Researcher: The target is the flagellar protein FliT from Savagea.

Target sequence: MIRAEMKEWHTLTENMIRLLEIVEEEKRDLVIEQVELSLAKREELQSCIQQPFTEEEIEFGKKLILADQQLNKKLNVYMSAIKKDLSNTQVKKDTMHNYMNPYDKVARDGTYYDTKQ

Starting minibinder sequence: MPSRLEIFMLFVEVIRKIEEQLDAGDEISSEEINLLISLIDEFQRIVEEIDEEDSDDYERAIELAPIVSPFRVKFIRLLVRVIRRLRRR

Here is the predicted structure of the unmutated complex.
């Protein structure tokens, strides 16, 4: 006999793994919100998942661990893609600033050094 | 070396500070962005070390689950918010 709370914990985890395969930028807020809600629900279930465990529950617990590890890998991949997007955004902003104001160093008070204290 | 708990408490404080700046409409400096990325990289390294531990320790893994996954999502959300601030125009 495996507790319903352990089965739901596993289902929530598998559903989050599938959500994190959605790569469209316009869906990020929805994906993040649904993953957060699922993690909050997993946390509520945690208080019901305590010793003693049956032999079947111990074996099923190995599936919970593997699913959670897969979730963390998917979260890591998702996060890495967004880190790359942030780096690209910084480069574009710096490039536009330099193009739009190439004389910024020279134009301030007619001095090249910051001699004002 | 600081414990894993002390490192997680540092993550919470940095996340909270940057969230406060974003809520206030303050600019996020390049140094703060680089700090956030460095903390995420350190967090990823710590989690990789945990993943290499014996997966048969199911009870320990269940105790850590409410900590690790929510931190990843907090970092993801924060990164998305910073990108939007930088693109706002």
């Amino acid at each position: 006999m495996i507790r319903a709370e352990m089965k739901e914990w596993h289902t929530l985890t598998e559903n989050m793994i599938r959500l994190l395969e959605i790569v469209e930028e316009e869906k990020r807020d929805l994906v993040i919100e649904q993953v957060e809600l699922s993690l909050a629900k997993r946390e509520e279930l945690q208080s019901c998942i305590q010793q003693p465990f049956t032999e079947e529950e111990i074996e099923f617990g190995k599936k919970l661990i593997l699913a959670d590890q897969q979730l963390n890998k998917k979260l890591n991949v998702y996060m890495s893609a967004i880190k790359k997007d942030l780096s690209n955004t910084q480069v574009k902003k710096d490039t536009m600033h330099n193009y739009m104001n190439p004389y910024d160093k020279v134009a301030r008070d007619g001095t090249y050094y910051d001699t004002k204290q | 070396m600081p414990s894993r708990l002390e490192i997680f408490m540092l993550f919470v404080e940095v996340i909270r500070k940057i969230e406060e700046q974003l809520d206030a409409g303050d600019e996020i400096s390049s140094e703060e962005i680089n700090l956030l990325i460095s903390l995420i990289d350190e967090f990823q390294r710590i989690v990789e070390e945990i993943d290499e531990e014996d997966s048969d320790d199911y009870e320990r893994a269940i105790e850590l689950a409410p900590i690790v996954s929510p931190f990843r999502v907090k970092f993801i959300r924060l990164l998305v918010r910073v990108i939007r601030r930088l693109r706002r125009r």

Modeller: None of these binders has been made or tested; all structures and binding effects are predictions.

Researcher: How does the binder fare with Tyr58→Phe, Ile76→Thr and Arg87→His, all in helix 3?

Modeller: This mutant scores far below the start, which remains the working design. The pose shifts. Ile76 lies against the target's Ile32, Tyr78 and Met79, whereas threonine ends up by Leu39 and Leu71, hydrogen bonding to Asn72. His87 exchanges arginine's salt bridges to target Glu25 and Asp85 for contacts around Asp29, while Phe58 stays on target Ile65. Losing both a hydrophobic anchor and charge pairing may unseat the helix, but no single replacement can be blamed.

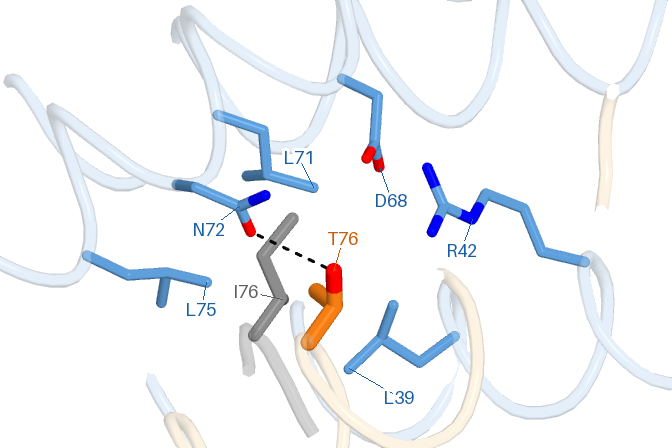
Ile76→Thr near target Leu39, Leu71 and Asn72, with the old binder overlaid on the new pose, the old side chain gray, the new one orange and target residues blue. Only one of the repeated predictions is pictured each time, with dashes for its possible hydrogen bonds; the text goes by what most predictions agree on, which may be fewer bonds.

Researcher: What about Ile76→Tyr alone?

Modeller: The predicted effect is negative. Tyrosine keeps isoleucine's partners, adds target Leu75 and Ile82, and hydrogen bonds to the Leu75 backbone. However, the binder's Leu79 loses target Lys83, and its Val80 loses target Ile82. The larger ring may fit at its neighbours' expense.

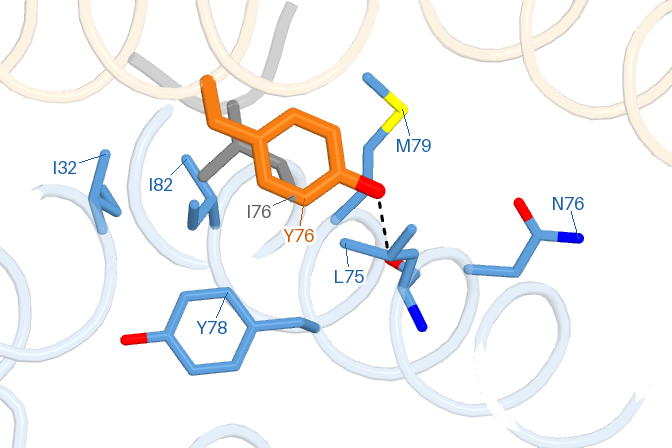
Ile76→Tyr among target Ile32, Leu75, Tyr78, Met79 and Ile82.

Researcher: And Tyr58→Leu with Pro70→Thr and Ile83→Thr?

Modeller: That gives a predicted gain and becomes the working design. Tyrosine meets only target Ile65, while leucine also reaches Phe53 and Gly61, and binder Ile62 picks up target Ile49. Thr70 has less contact with target Leu39 than proline does, and Thr83 keeps target Asp85 and Leu86. Better hydrophobic fit or the removal of a mid-helix proline could be responsible.

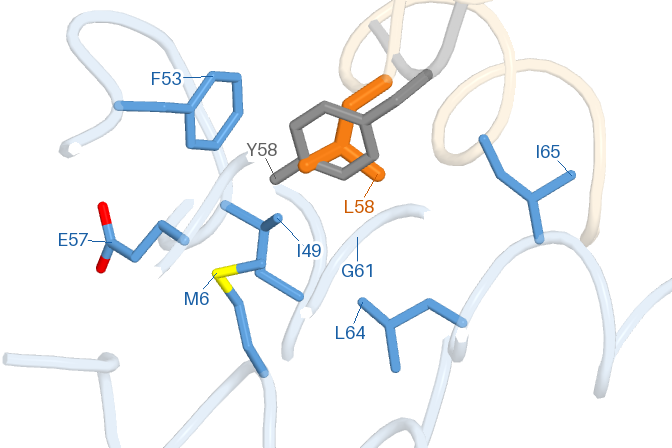
Tyr58→Leu with target Ile49, Phe53, Gly61 and Ile65.

Researcher: What happens with Gln44→Leu in helix 2 and Leu58→Tyr?

Modeller: The pair underperforms in silico. Position 44 touches target Met79 either way, but Tyr58 finds no stable partner, and binder Ile62 loses target Trp9 and Ile49. This fits a preference for leucine at 58, although removing glutamine's polar group may also matter.

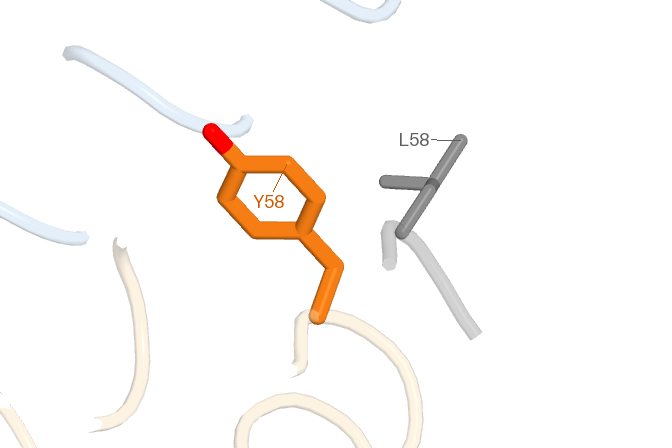
Leu58→Tyr, with the old binder overlaid on the new pose and no target residue near enough to draw.

Researcher: How about Ser30→Phe with Ile76→Leu?

Modeller: It scores below the working design. In helix 2, Phe30 rests against target Gln90 and Asp94, which serine only grazes. Leu76 retains target Tyr78 and Met79 but loses Ile32. Isoleucine's branching may suit that patch better, or the phenyl ring may be poorly matched to its polar neighbours.

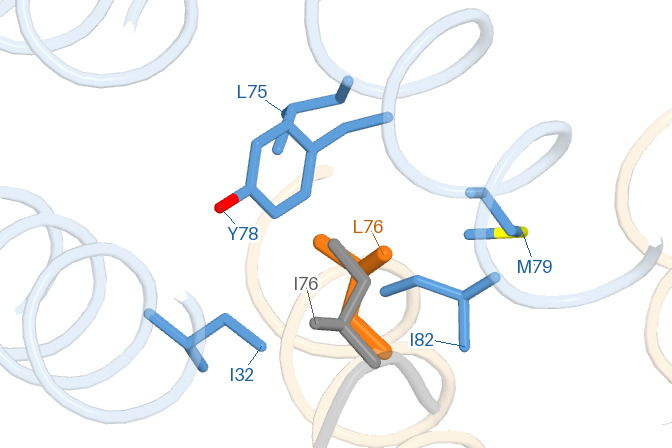
Ile76→Leu among target Ile32, Tyr78 and Met79.

Researcher: Does Ser3→Glu change anything?

Modeller: The prediction is essentially unchanged, so serine stays. Neither side chain at this loop position makes lasting contact with the target.

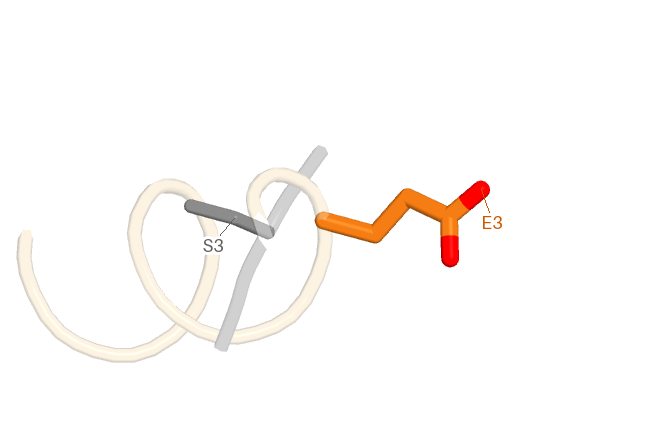
Ser3→Glu, with no target residue near enough to draw.

Researcher: What do Leu86→Val and Arg87→Val do at the end of the binder's helix 3?

Modeller: They bring a predicted loss. Val86 keeps target Thr89 and Lys93 but no longer reaches Gln90. Val87 gives up arginine's salt bridge to target Glu25 and its hydrogen bond to Thr89. Short, nonpolar side chains seem ill suited to reaching these polar partners.

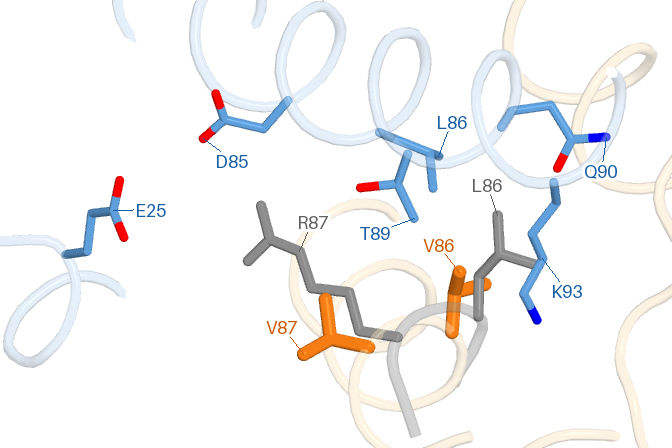
Leu86→Val and Arg87→Val with target Glu25, Thr89, Gln90 and Lys93.

Researcher: And Val68→Thr, Arg77→Gln and Leu86→His?

Modeller: This mutant scores about level and is not kept. Position 68 still only brushes target Asn72. Gln77 turns the salt bridge with target Glu36 into a hydrogen bond, and His86 hydrogen bonds to target Gln90 while retaining Thr89 and Lys93. Keeping much the same partners through different chemistry may explain the tie.

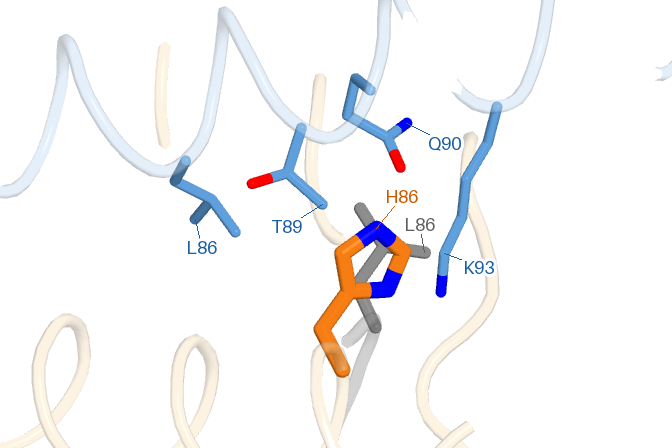
Binder Leu86→His with target Leu86, Thr89, Gln90 and Lys93.

Researcher: What about Ser38→Leu, Asp57→Ala and Leu86→Tyr?

Modeller: Their predicted effect is negative. Position 38 has no firm target contact before or after, and Ala57 loses a faint touch on target Gln51. Tyr86 keeps leucine's partners and adds the target's own Leu86. Binder Thr83 loses target Asp85, but that also happens in the preceding, neutral mutant, so the contacts offer no clear explanation.

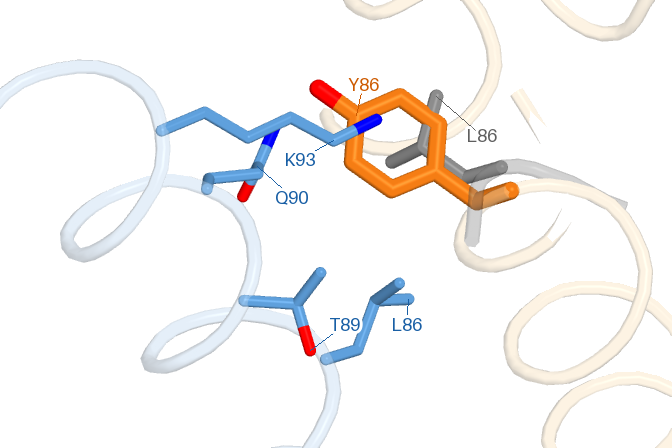
Binder Leu86→Tyr with target Leu86, Thr89, Gln90 and Lys93.

Researcher: How do Ala65→Gln and Val73→Phe fare, along helix 3?

Modeller: Together they outperform the working design in silico, and both are carried forward. Valine touches target Glu36 and Leu39; phenylalanine also reaches Ile32, Val35 and Leu75. Gln65 stays against target Trp9, as alanine does. The ring plausibly fills hydrophobic space that valine leaves open, though its effect is not separated from glutamine's.

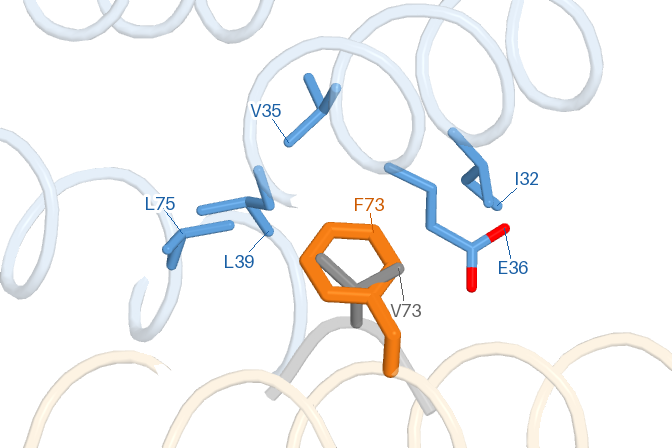
Val73→Phe among target Ile32, Val35, Glu36, Leu39 and Leu75.

Researcher: And Glu59→Thr?

Modeller: There is no appreciable predicted change, and glutamate stays. It lies against target Gln51, whereas threonine only skims Gln51 and Phe53. Its contact with this target loop appears to contribute little.

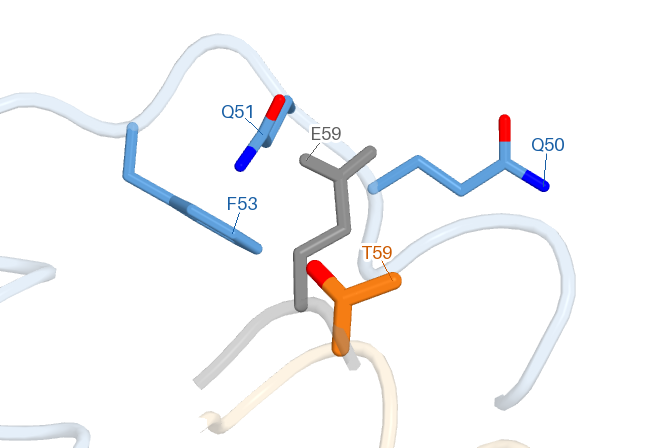
Glu59→Thr beside target Gln50, Gln51 and Phe53.

Researcher: What does Arg72→Phe do?

Modeller: It scores above the working design and is adopted. Arginine hydrogen bonds to target Asn72 and lies along Leu75 and Met79. Phenylalanine gives up that bond but rests against those same residues and Asn76, while binder Gln44 gains a hydrogen bond to target Asn76. Here the predicted gain belongs to one replacement, probably because a ring covers this partly hydrophobic surface without burying a charge.

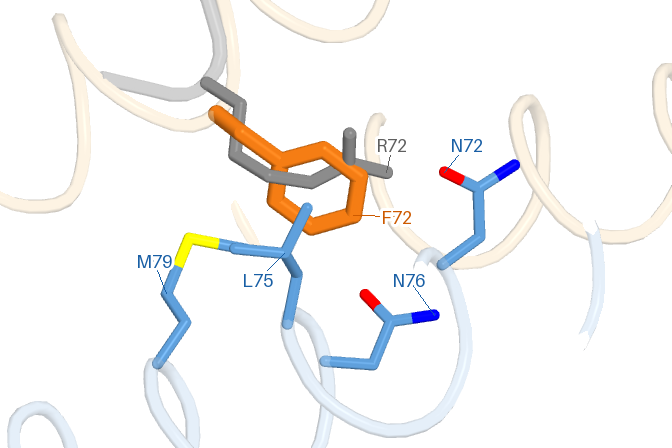
Arg72→Phe with target Asn72, Leu75, Asn76 and Met79.

Researcher: What about Glu59→Thr combined with Pro66→Asn and Ser69→Trp?

Modeller: The result is a predicted loss. Thr59 hydrogen bonds to the backbone of target Ile49, and Asn66 to target Gln46. Trp69 extends beyond serine's partner, target Leu39, to Leu20, Leu71 and Leu75. Yet in helix 2, binder Ile33 loses target Leu86, and binder Gln44 loses hydrogen bonds to target Asn76 and Lys83. The bulky tryptophan may disturb the wider fit, though the other replacements could contribute.

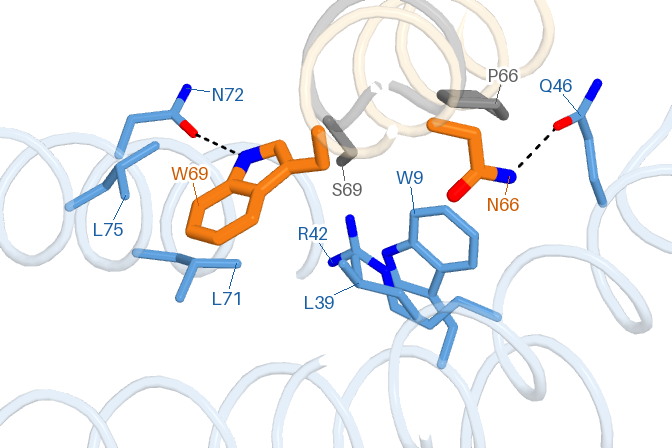
Ser69→Trp and Pro66→Asn with target Trp9, Leu39, Gln46, Leu71 and Leu75.

Researcher: And Ile33→Tyr, Ile62→Val and Gln65→Tyr?

Modeller: The predicted effect is roughly neutral, and none is retained. Tyr33 keeps target Leu86 and Gln90, and Val62 keeps target Trp9, Gln46 and Ile49. Tyr65 stays on target Asp68 while trading Trp9 for Asn72. These positions may tolerate changes in size, or opposing effects may cancel.

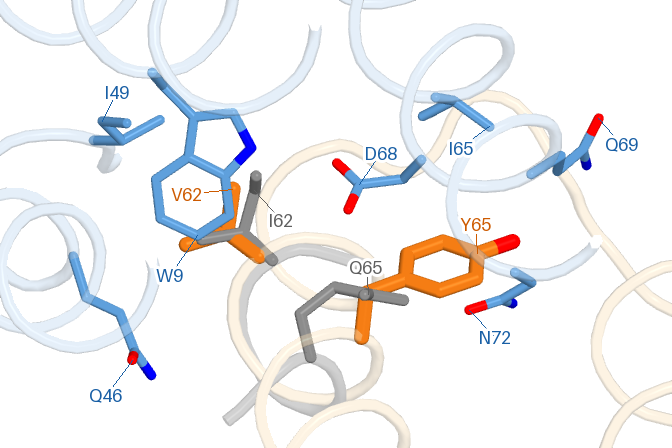
Ile62→Val and Gln65→Tyr with target Trp9, Gln46, Ile49, Asp68 and Asn72.

Researcher: How does Ser30→Asn with Pro66→Gly compare?

Modeller: The predicted effect is positive, so both join the working design. Asn30, like serine, makes only glancing contact near target Gln90. Proline sits against target Glu43 and Gln46, whereas glycine just brushes Trp9 and Arg42. Meanwhile, binder Ile62 gains target Leu64 and Ile65. Removing proline may let helix 3 settle differently, but neither replacement appears alone, and the mutant containing Asn66 shows that losing this proline guarantees nothing.

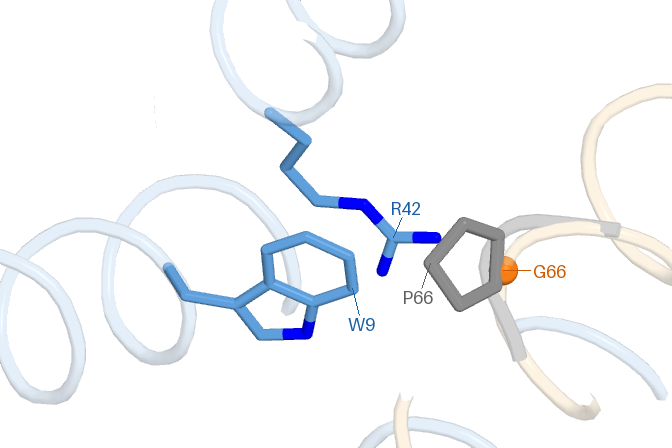
Pro66→Gly near target Trp9 and Arg42, with the old binder overlaid on the new pose.

Researcher: What about Val68→Ile?

Modeller: It scores about the same, so valine stays. Both side chains lean on target Asn72, and the extra carbon finds no new partner.

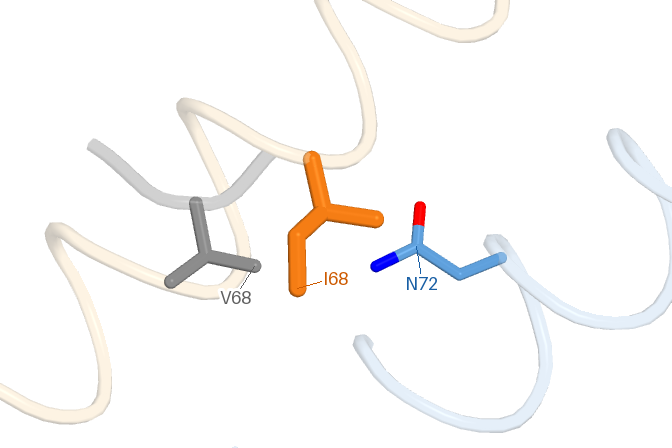
Val68→Ile beside target Asn72.

Researcher: And Ala61→Arg with Arg87→Gln?

Modeller: This mutant underperforms in silico. Arg61 keeps alanine's contact with target Ile65, but binder Ile62 loses its own. Gln87 lacks the salt bridge to target Glu25 and the hydrogen bond to Thr89. Crowding at 61, the missing charge at 87, or both could account for it.

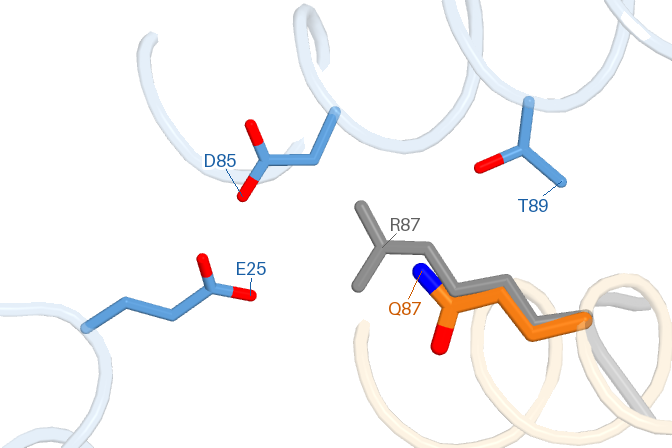
Arg87→Gln with target Glu25, Asp85 and Thr89.

Researcher: What happens with Asp51→Asn, Glu59→Ala and Arg87→Lys?

Modeller: The prediction hardly moves, and the working design stands. Position 51 remains marginal to target Gln69. Ala59 keeps target Gln50 and Phe53 without glutamate's hydrogen bond to the Gln51 backbone. Lys87 forms a salt bridge with target Asp85 in place of Glu25, suggesting that a positive charge here matters more than its exact partner.

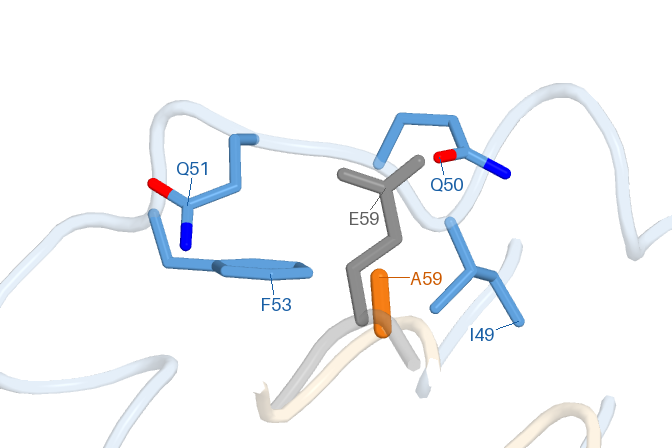
Glu59→Ala beside target Ile49, Gln50, Gln51 and Phe53.

Researcher: How about Ile37→Leu and Glu63→Lys?

Modeller: They score on a par with the working design and are not adopted. Leu37 keeps target Lys83 but loses Leu86, while Lys63 makes fuller contact with target Gln46 than glutamate does. These small changes may offset each other.

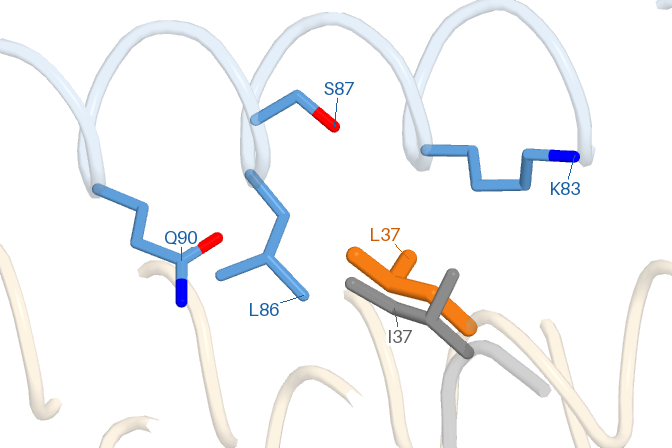
Ile37→Leu with target Lys83, Leu86, Ser87 and Gln90.

Researcher: Which design comes out best overall?

Modeller: The one carrying Ser30→Asn, Tyr58→Leu, Ala65→Gln, Pro66→Gly, Pro70→Thr, Arg72→Phe, Val73→Phe and Ile83→Thr. It scores far above the start, and its interface is predicted with confidence.

Its sequence is: MPSRLEIFMLFVEVIRKIEEQLDAGDEISNEEINLLISLIDEFQRIVEEIDEEDSDDLERAIELQGIVSTFFFKFIRLLVRVTRRLRRR

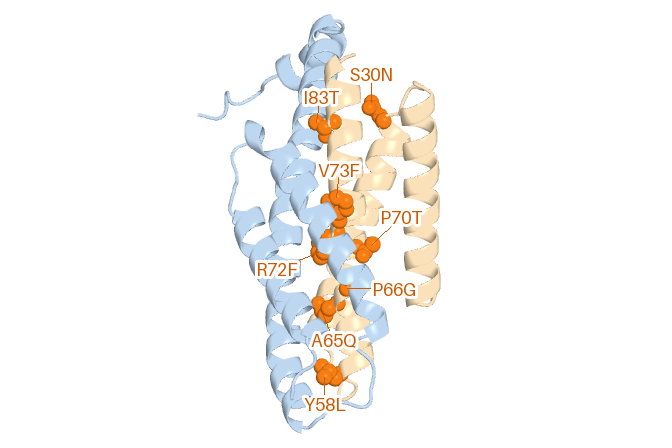
The whole final complex, with the target pale blue, the binder pale orange and side chains that differ from the start as orange spheres.

Researcher: So what does this target want from a binder?

Modeller: The predictions favor a hydrophobic face along binder helix 3. At its centre, Phe72 covers target Leu75 and Met79, Phe73 meets target Ile32, Val35 and Leu39, and Ile76 fits against target Ile32, Tyr78 and Met79. The evidence is cleanest for phenylalanine over arginine at 72 and isoleucine over tyrosine at 76. Toward the helix's beginning, aliphatic Leu58 and Ile62 extend this face to target Phe53, Trp9 and Ile49.

Polar contacts surround that core. A long, positive side chain is favored at binder position 87, within reach of target Glu25 or Asp85. In the model, binder Asp41, Arg77 and Arg84 pair with target Lys83, Glu36 and Asp29, respectively. Helix 2 also supplies hydrogen bonds from Gln44, and its Ile33, Ile37 and Ile40 line the target from Met79 to Gln90.

The predictions lean against replacing the binder's Ile76, removing the charge at 87, or placing tyrosine at 58 or tryptophan at 69, and the best design has neither of the original prolines in helix 3. Most of these hints come from combined replacements and remain tentative. Extra bulk is favored only where the rest of the interface can accommodate it, since a side chain can gain partners while the design as a whole scores lower.